The target was a helix-turn-helix protein from Cyanobacteriota, possibly a single domain of it, with the sequence: MGRAGKALKQVLENYDISQNKLAVALGVRRSVVYRWYHELTDPTAETVAEIATALKSINPEAAAEFIRLYVGDFL

The starting binder was a nanobody of 117 residues: EVQLVESGGGLVQPGGSLTLSCAASGFTFSDYFMAWYRQAPGKKRELVAYIFQNGNDGYMKSVKGRFTISRDNAKNSVYLQMNSLRAEDTAVYYCAAANSGIDEGYWGQGTLVTVSS

The predicted pose of the binder on its target:
């Protein structure tokens, strides 16, 4: 699969969304988002749906871009 | 064999409505993220709306409030209800299916929507 962490990093940078803001929206520790952002671990497929929902609550355009990047690697 | 078959496209006047359907076969539908994309003449194919396996959905800004995506796992189908159609919505609409757990993605062949007086 394309790496969800790469898509997430690009979206957070392009939309000026802090790692902490995403962590709060997801209900996870900031260290979890840090590890995705720095590509130390990759989110699971189930977690990708939760990430998209959290991004939608912050900025719907960011969520759409995350989906484009995430699925674009294998569509 | 995997198939995604779109239907429901056609000619409609501005302000009108259409419902697109996408019938899926050849995979376990409930395991797949589903989306609608569109491609207008001279433009890149773009995401319109998406819906996850659990029903969480999202829309591009220009269609939010006018379009509704839904899925029926019992019928292996995803739908796009399009209301308040505008000329800018004219495009070929494609159904897409993806399962990131196995790095698989599929496209339908598209259905044409023309919004014109």
């Amino acid at each position: 699969m394309g790496r969800a962490g790469k898509a997430l990093k690009q979206v957070l940078e392009n939309y000026d969304i802090s790692q902490n803001k995403l962590a709060v929206a997801l209900g996870v520790r900031r260290s979890v988002v840090y590890r995705w952002y720095h590509e130390l671990t990759d989110p699971t497929a189930e977690t990708v749906a939760e990430i998209a929902t959290a991004l939608k609550s912050i900025n719907p355009e960011a969520a759409a871009e995350f989906i484009r990047l995430y699925v674009g690697d294998f569509l | 064999e995997v198939q995604l078959v779109e239907s429901g496209g056609g000619l409609v006047q501005p302000g009108g409505s259409l419902t697109l359907s996408c019938a899926a076969s050849g995979f376990t539908f409930s395991d797949y993220f589903m989306a609608w994309y569109r491609q207008a003449p001279g433009k890149k194919r773009e995401l319109v709306a998406y819906i996850f396996q659990n029903g969480n959905d999202g829309y591009m800004k220009s269609v939010k409030g006018r379009f509704t995506i839904s899925r029926d796992n019992a019928k292996n189908s995803v739908y796009l209800q399009m209301n308040s159609l505008r000329a800018e919505d004219t495009a070929v609409y494609y159904c897409a299916a993806a399962n990131s757990g196995i790095d698989e993605g599929y496209w339908g062949q598209g259905t044409l929507v023309t919004v014109s007086s």

The site was a largely helical, nonpolar surface of the target. Binder Phe33 in CDR1, Tyr50 and Phe52 in CDR2, and framework Leu47 gathered around target Ile67. CDR3 lay against target Tyr70, Phe74 and Leu75, while binder Asp57 paired with target Lys56. Residues are numbered sequentially along each chain, without an antibody numbering scheme.

Each variant was made from the best design so far, called the parent sequence, and compared with it. All structures and binding effects came from computation, not measurement.

## Variant 1: A97Y

Computationally, the binder carrying A97Y bound far less favorably than the parent sequence. Ala97 in CDR3 had only grazed target Leu75, and with tyrosine there the complex could not be modelled reliably. The position may have lacked room for an aromatic ring. Alanine was retained.

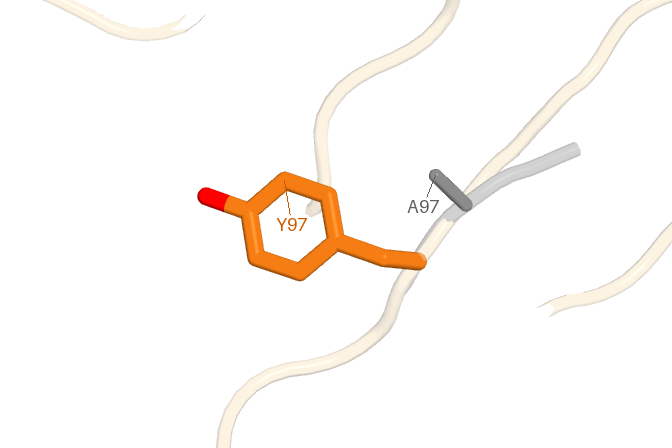
A97Y, with the old side chain in gray and the new in orange; target residues, blue in the close-ups, are too distant to appear here. Here and below, any dashes link polar atoms that lie close in one sampled model; a bond that most other predictions lack is treated as absent in the text.

## Variant 2: F52D

Carrying F52D, the binder was predicted to bind far worse than the parent sequence. Binder Phe52 had rested against target Val48, Ala49, Ala52 and Ile67, whereas the aspartate variant found no dependable placement. A short, charged side chain was probably a poor substitute on this nonpolar patch, since burying a carboxylate strips it of water. The change was discarded.

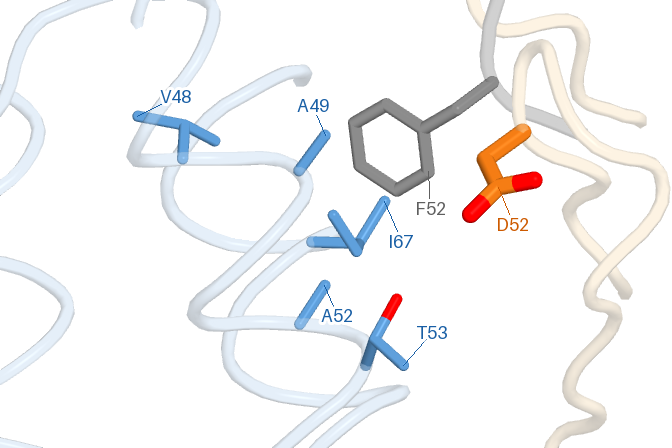
F52D beside target Val48, Ala49, Ala52, Thr53 and Ile67.

## Variant 3: N56A/G101S/D103N

Variant N56A/G101S/D103N behaved as an improved binder in the calculations and became the parent sequence. In CDR2, Ala56 gave up the hydrogen bond from Asn56 to target Thr53, leaving only a light touch. In CDR3, Ser101 brushed target Ala45 where glycine had made no steady contact, and residue 103 moved from target Met1 to Phe74. Binder Lys61 also lost its backbone hydrogen bond to target Glu61.

A neutral amide may have settled beside Phe74 more readily than a carboxylate, but the three contributions could not be separated.

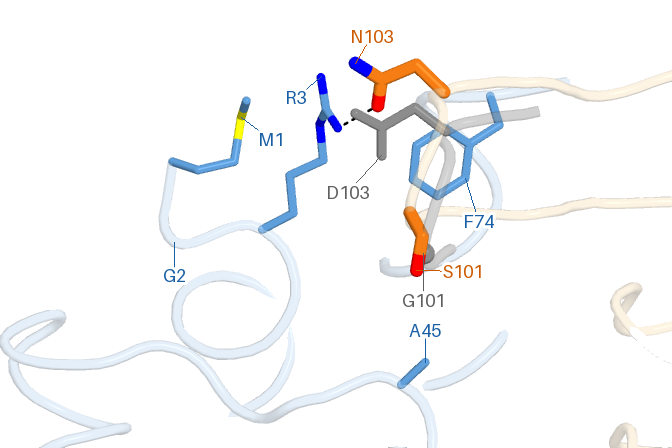
D103N and G101S with target Met1, Gly2, Arg3, Ala45 and Phe74.

## Variant 4: E104M/G105L/Y106W

With E104M/G105L/Y106W in place, predicted binding fell sharply. The original CDR3 residues had skirted target Phe74 and Leu75, and their replacement yielded no credible complex. Bulky nonpolar groups might have disturbed the loop's shape, although no single change could be blamed. None was kept.

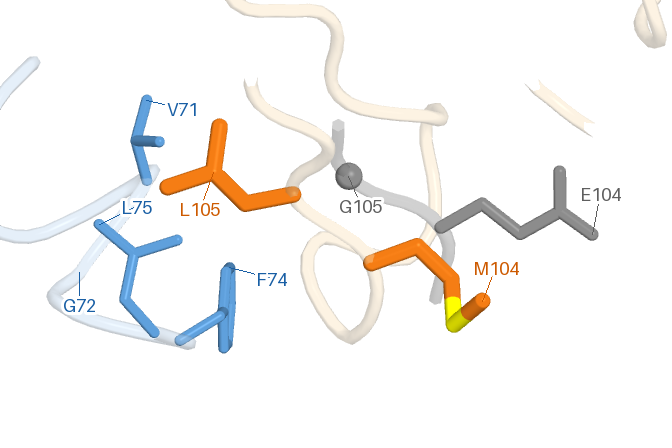
G105L and E104M near target Val71, Gly72, Phe74 and Leu75.

## Variant 5: S100I

The prediction for S100I was a better binder, and the change was carried forward. Binder Ser100 had hydrogen-bonded to target Tyr70 and lain against both Tyr70 and Phe74. Isoleucine lost the hydrogen bond but kept both aromatic neighbors and reached target Val48. The added nonpolar contact apparently outweighed the polar bond.

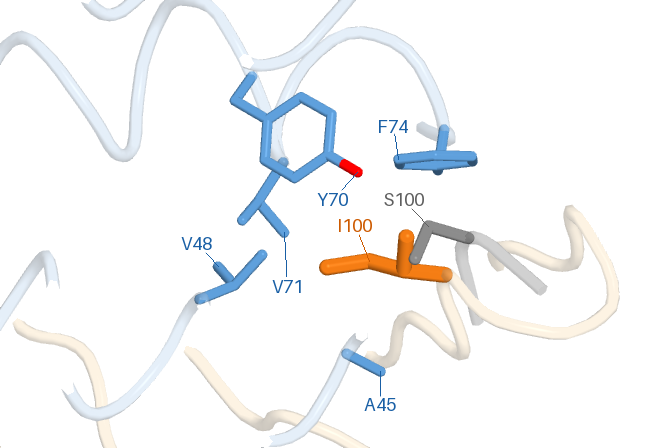
S100I among target Ala45, Val48, Tyr70, Val71 and Phe74.

## Variant 6: Y50P

Relative to the parent sequence, Y50P made the nanobody a far poorer predicted binder. Proline still met target Ile67, as tyrosine had, but the surroundings shifted. Binder Leu47 left target Ile67 and binder Ala96 left Leu75, while binder Phe52 and Ala98 gained Tyr70 and Leu75, respectively. Proline lacks tyrosine's ring, hydroxyl and backbone NH, and any of these might have helped to position CDR2. Tyr50 stayed.

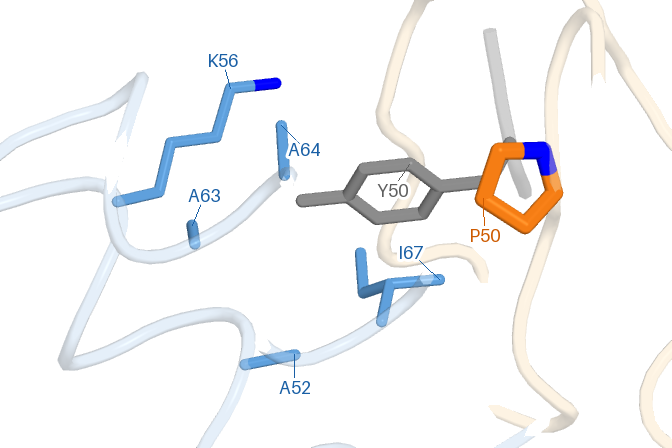
Y50P with target Ala52, Lys56, Ala63, Ala64 and Ile67.

## Variant 7: A97V

In the calculations, the binder carrying A97V bound less favorably than the parent sequence and was set aside. Valine, like alanine, made only glancing contact with target Leu75, so the contacts did not explain the loss. Taken with A97Y, the result suggested limited space within the binder itself.

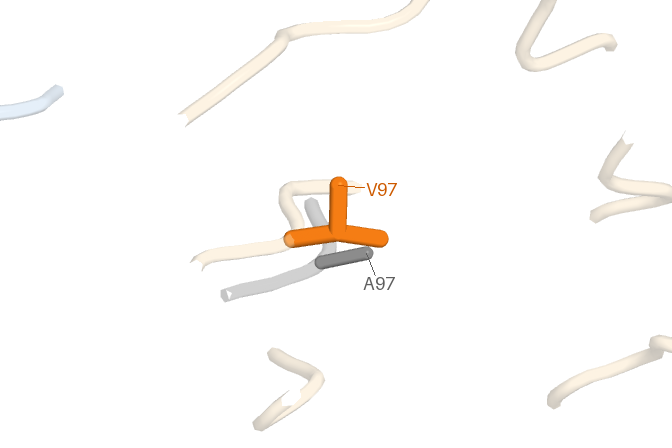
A97V, with no target residue near enough to be drawn.

## Variant 8: A56G/I100L/Y106N

Carrying A56G/I100L/Y106N, the binder was expected to bind much like the parent sequence, which was retained. Binder Gly56 lost a faint contact with target Thr53, Leu100 kept target Tyr70 and Phe74 but not Val48, and Asn106 grazed target Leu75 as tyrosine had.

Elsewhere, binder Met60 met target Ala64, binder Ala98 met Leu75, and binder Lys61 formed a salt bridge with Glu61, while binder Leu47 left Ile67. These gains and losses may have balanced.

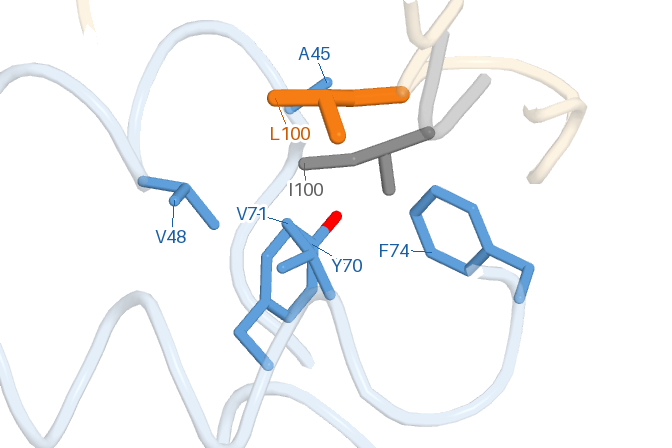
I100L among target Ala45, Val48, Tyr70, Val71 and Phe74.

## Variant 9: I100P

Variant I100P was modelled as roughly equivalent to the parent sequence and did not replace it. Proline kept target Tyr70 and Phe74 and exchanged Val48 for Val71. Binder Met60 and Ala98 also gained target Ala64 and Val71, respectively. Position 100 thus seemed to favor nonpolar character without demanding one shape.

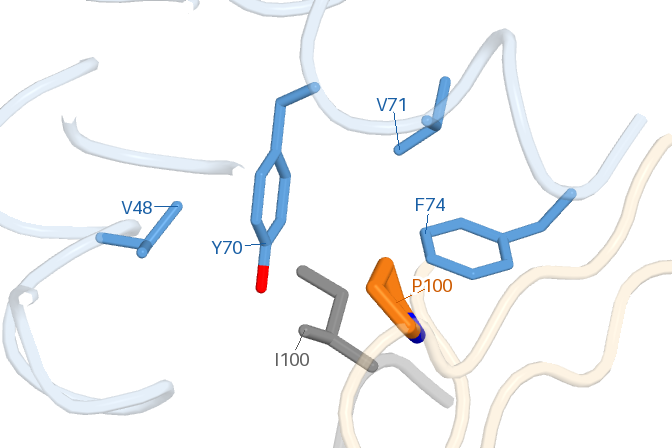
I100P beside target Val48, Tyr70, Val71 and Phe74.

## Variant 10: N54K/D57E/E104I

With N54K/D57E/E104I in place, computed binding fell, and the changes were dropped. Binder Glu57 preserved the backbone hydrogen bond to target Lys56 but lost the salt bridge that aspartate had made. Binder Lys54 lost a marginal contact with target Ala49, residue 104 still brushed target Phe74, and binder Ala98 gained Leu75. Glutamate's extra methylene may have misplaced the charge, though this change was not tested alone.

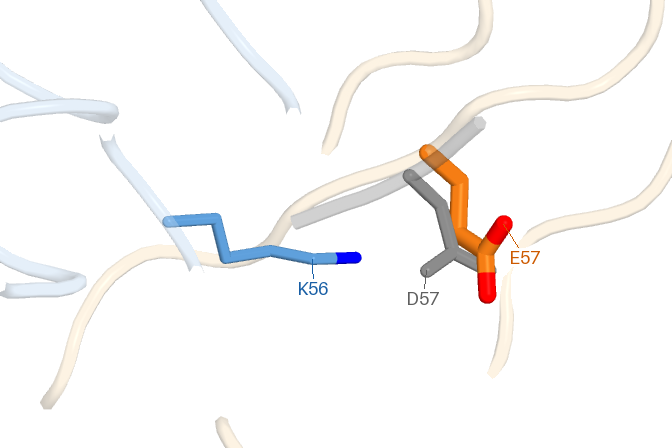
D57E beside target Lys56.

## Variant 11: A98V

Relative to the parent sequence, A98V made the nanobody a far better predicted binder. Ala98 in CDR3 had lain against target Phe74, whereas valine engaged Val71, Phe74 and Leu75 together. Its branched side chain plausibly filled a hydrophobic hollow that alanine had left partly empty.

This variant became the parent sequence. In its model, binder Ile100 lay against target Ala45, Val48 and Val71, and binder Gly105 shared a main-chain hydrogen bond with target Phe74.

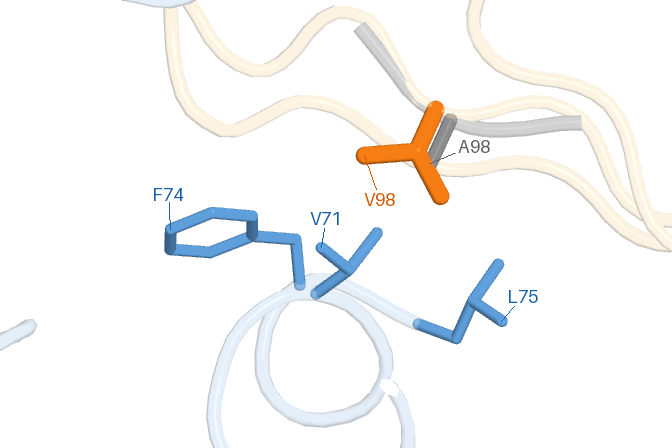
A98V with target Val71, Phe74 and Leu75.

## Variant 12: G105F

Computationally, the binder carrying G105F bound much less favorably than the parent sequence. Phenylalanine leaned on target Phe74, but the hydrogen bond between the two backbones disappeared. Binder Ala96 and Val98 both lost target Leu75, binder Ile100 exchanged Ala45 for Arg3, and binder Met60 gained Ala64. Glycine, having no side chain, probably allowed the close approach that the loop needed, and it was kept.

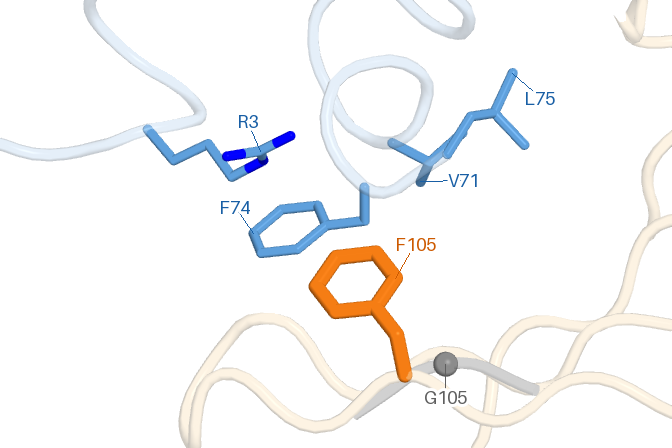
G105F with target Arg3, Val71, Phe74 and Leu75.

## Variant 13: F52Y

Carrying F52Y, the binder was predicted to bind far worse, and the parent sequence stood. Tyrosine kept target Ala49 but lost Val48, Ala52 and Ile67, while binder Ile100 traded Val48 and Val71 for Phe74. Binder Met60 reached target Ala64 and binder Lys61 formed a salt bridge with Glu61, without making up the deficit. As with aspartate, a polar group seemed unwelcome on this patch, even a single hydroxyl.

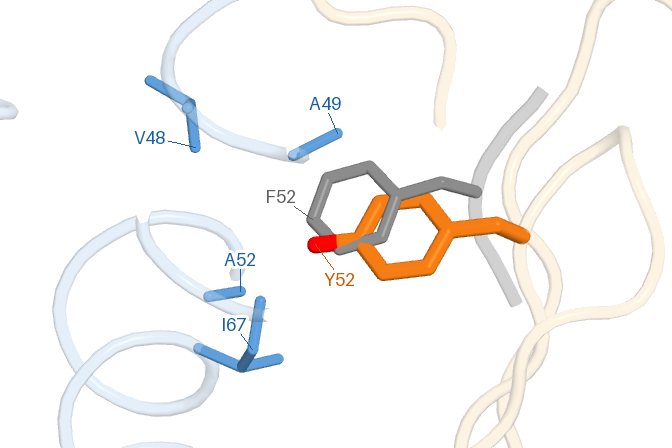
F52Y beside target Val48, Ala49, Ala52 and Ile67.

## Variant 14: Y50F

Variant Y50F behaved as a severely compromised binder in the model and was discarded. Both rings contacted target Ile67. Binder Ile100 shifted from target Val71 to Phe74, and binder Met60 and Lys61 made the same gains as with F52Y. These shifts did not account for so large a loss. Since proline also lacked it, the tyrosine hydroxyl appeared important, although no hydrogen-bond partner on the target was evident.

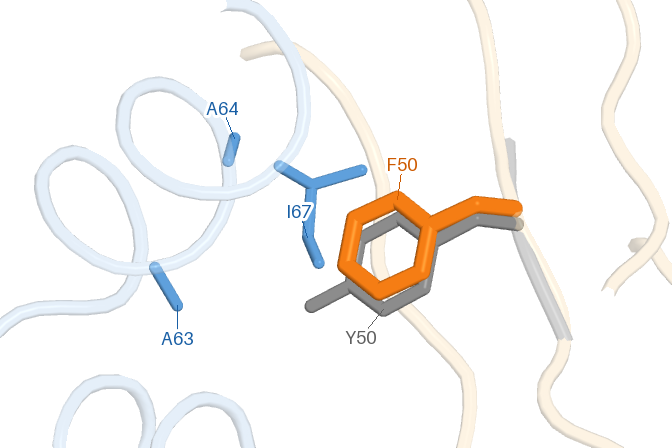
Y50F with target Ala63, Ala64 and Ile67.

## Variant 15: F33L/S101W/G105Y

With F33L/S101W/G105Y in place, predicted binding dropped steeply. In the parent sequence, Phe33 had covered target Ile67 and Val71, Ser101 had grazed target Ala45, and Gly105 had bonded to the backbone of target Phe74. The variant gave no trustworthy bound structure and was not kept. Replacing Gly105 was a plausible cause, given G105F, but the other changes could have contributed.

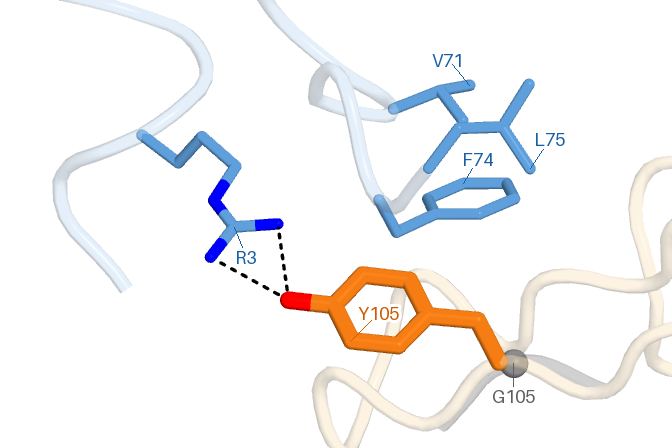
G105Y near target Arg3, Val71, Phe74 and Leu75.

## Variant 16: F33L

The prediction for F33L alone was a worse binder. Leucine held target Val71 but no longer reached Ile67. Binder Ile100 lost Val71, although binder Lys61 gained its salt bridge with target Glu61. The broad phenylalanine ring seemed better able to span Ile67 and Val71, and it remained in the parent sequence.

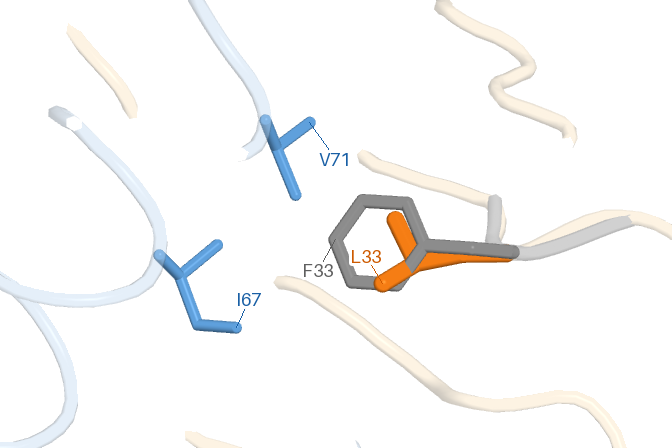
F33L beside target Ile67 and Val71.

## Variant 17: A97R

Relative to the parent sequence, A97R gave a far poorer computed binder and was rejected. Arginine lost even alanine's slight contact with target Leu75. Binder Val98 also left Leu75, and binder Ile100 left Ala45 and Val48, while the Met60 contact and Lys61 salt bridge reappeared. All three larger residues at position 97 had fared worse than alanine, perhaps because they displaced CDR3.

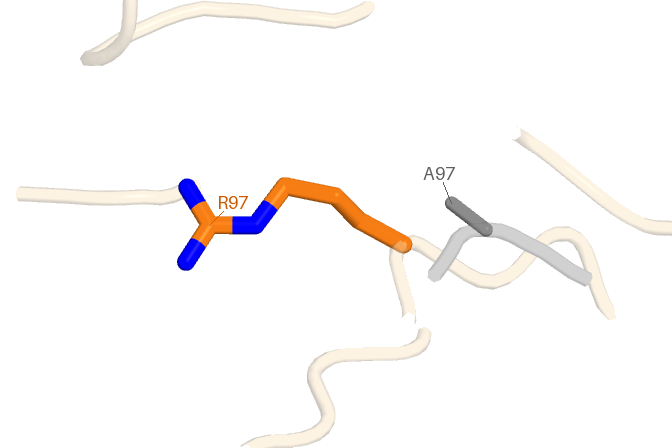
A97R, with no target residue close enough to be shown.

## Variant 18: N54L/G58N/S101V

In the calculations, the binder carrying N54L/G58N/S101V bound far less favorably than the parent sequence. Binder Asn54, Gly58 and Ser101 had only skimmed target Ala49, Lys56 and Ala45, respectively, yet the variant could not be placed with confidence. Such faint contacts offered no explanation, though altered loop conformations were possible. The changes were dropped.

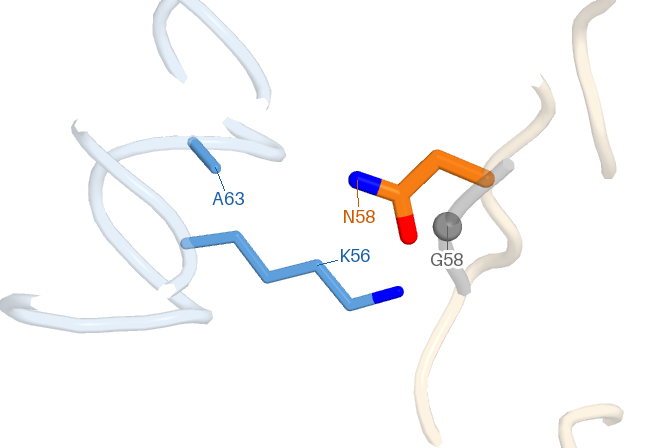
G58N near target Lys56 and Ala63.

## Variant 19: V98F

Carrying V98F, the binder was expected to bind far worse than the parent sequence. Phenylalanine kept target Val71 and Phe74 but lost Leu75, as did binder Ala96. Binder Ile100 left target Ala45 and Val48 and gained Phe74. A space that alanine underfilled was apparently too small for an aromatic ring, and valine was retained.

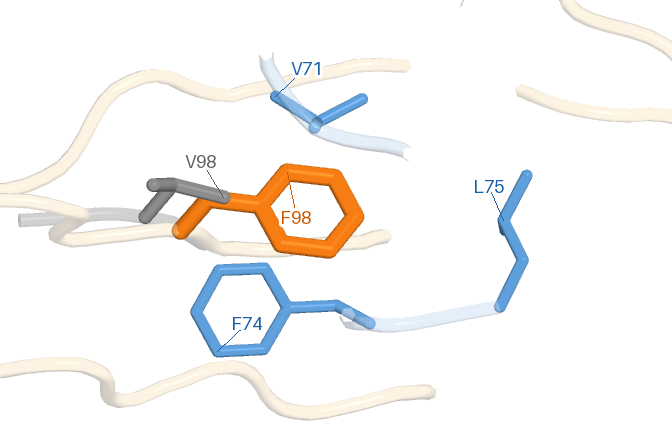
V98F with target Val71, Phe74 and Leu75.

## The final design

The best design was variant 11, which carried N56A/A98V/S100I/G101S/D103N relative to the start. It was predicted to bind far better than the starting nanobody, and its interface was modelled with confidence.

Its sequence was: EVQLVESGGGLVQPGGSLTLSCAASGFTFSDYFMAWYRQAPGKKRELVAYIFQNGADGYMKSVKGRFTISRDNAKNSVYLQMNSLRAEDTAVYYCAAVNISINEGYWGQGTLVTVSS

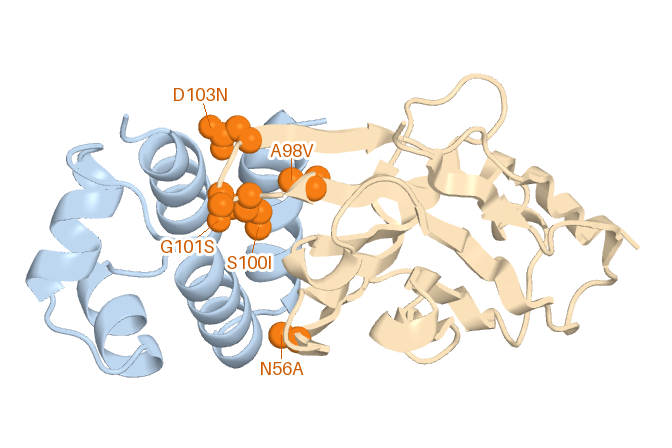
The final complex, with the target in pale blue, the binder in pale orange and side chains that differ from the start as orange spheres.

The predictions favored closely fitted nonpolar side chains over the target's hydrophobic face. In CDR3, this meant valine at position 98 against target Val71, Phe74 and Leu75, and a nonpolar residue at 100, where proline, or leucine alongside other changes, did about as well as isoleucine. Around target Ile67, they favored phenylalanine at binder positions 33 and 52 and tyrosine at 50, and the two aromatic residues were not interchangeable at 50 or 52.

Binder Asp57 supplied a salt bridge to target Lys56, although the case for aspartate over glutamate rested on a combined variant. Binder Tyr37, Ala96 and Trp107 surrounded target Leu75, and binder Leu47 met Ile67 and Arg68, but these positions were never varied.

The predictions disfavored enlarging binder Ala97, adding bulk at Gly105, placing an aromatic ring at 98, or introducing polarity at 52. New contacts from binder Met60 and Lys61 were no guide to improvement, since they arose in equivalent and poorer variants alike. Added bulk was favored only where the target appeared to have room for it and the neighboring residues could keep their packing.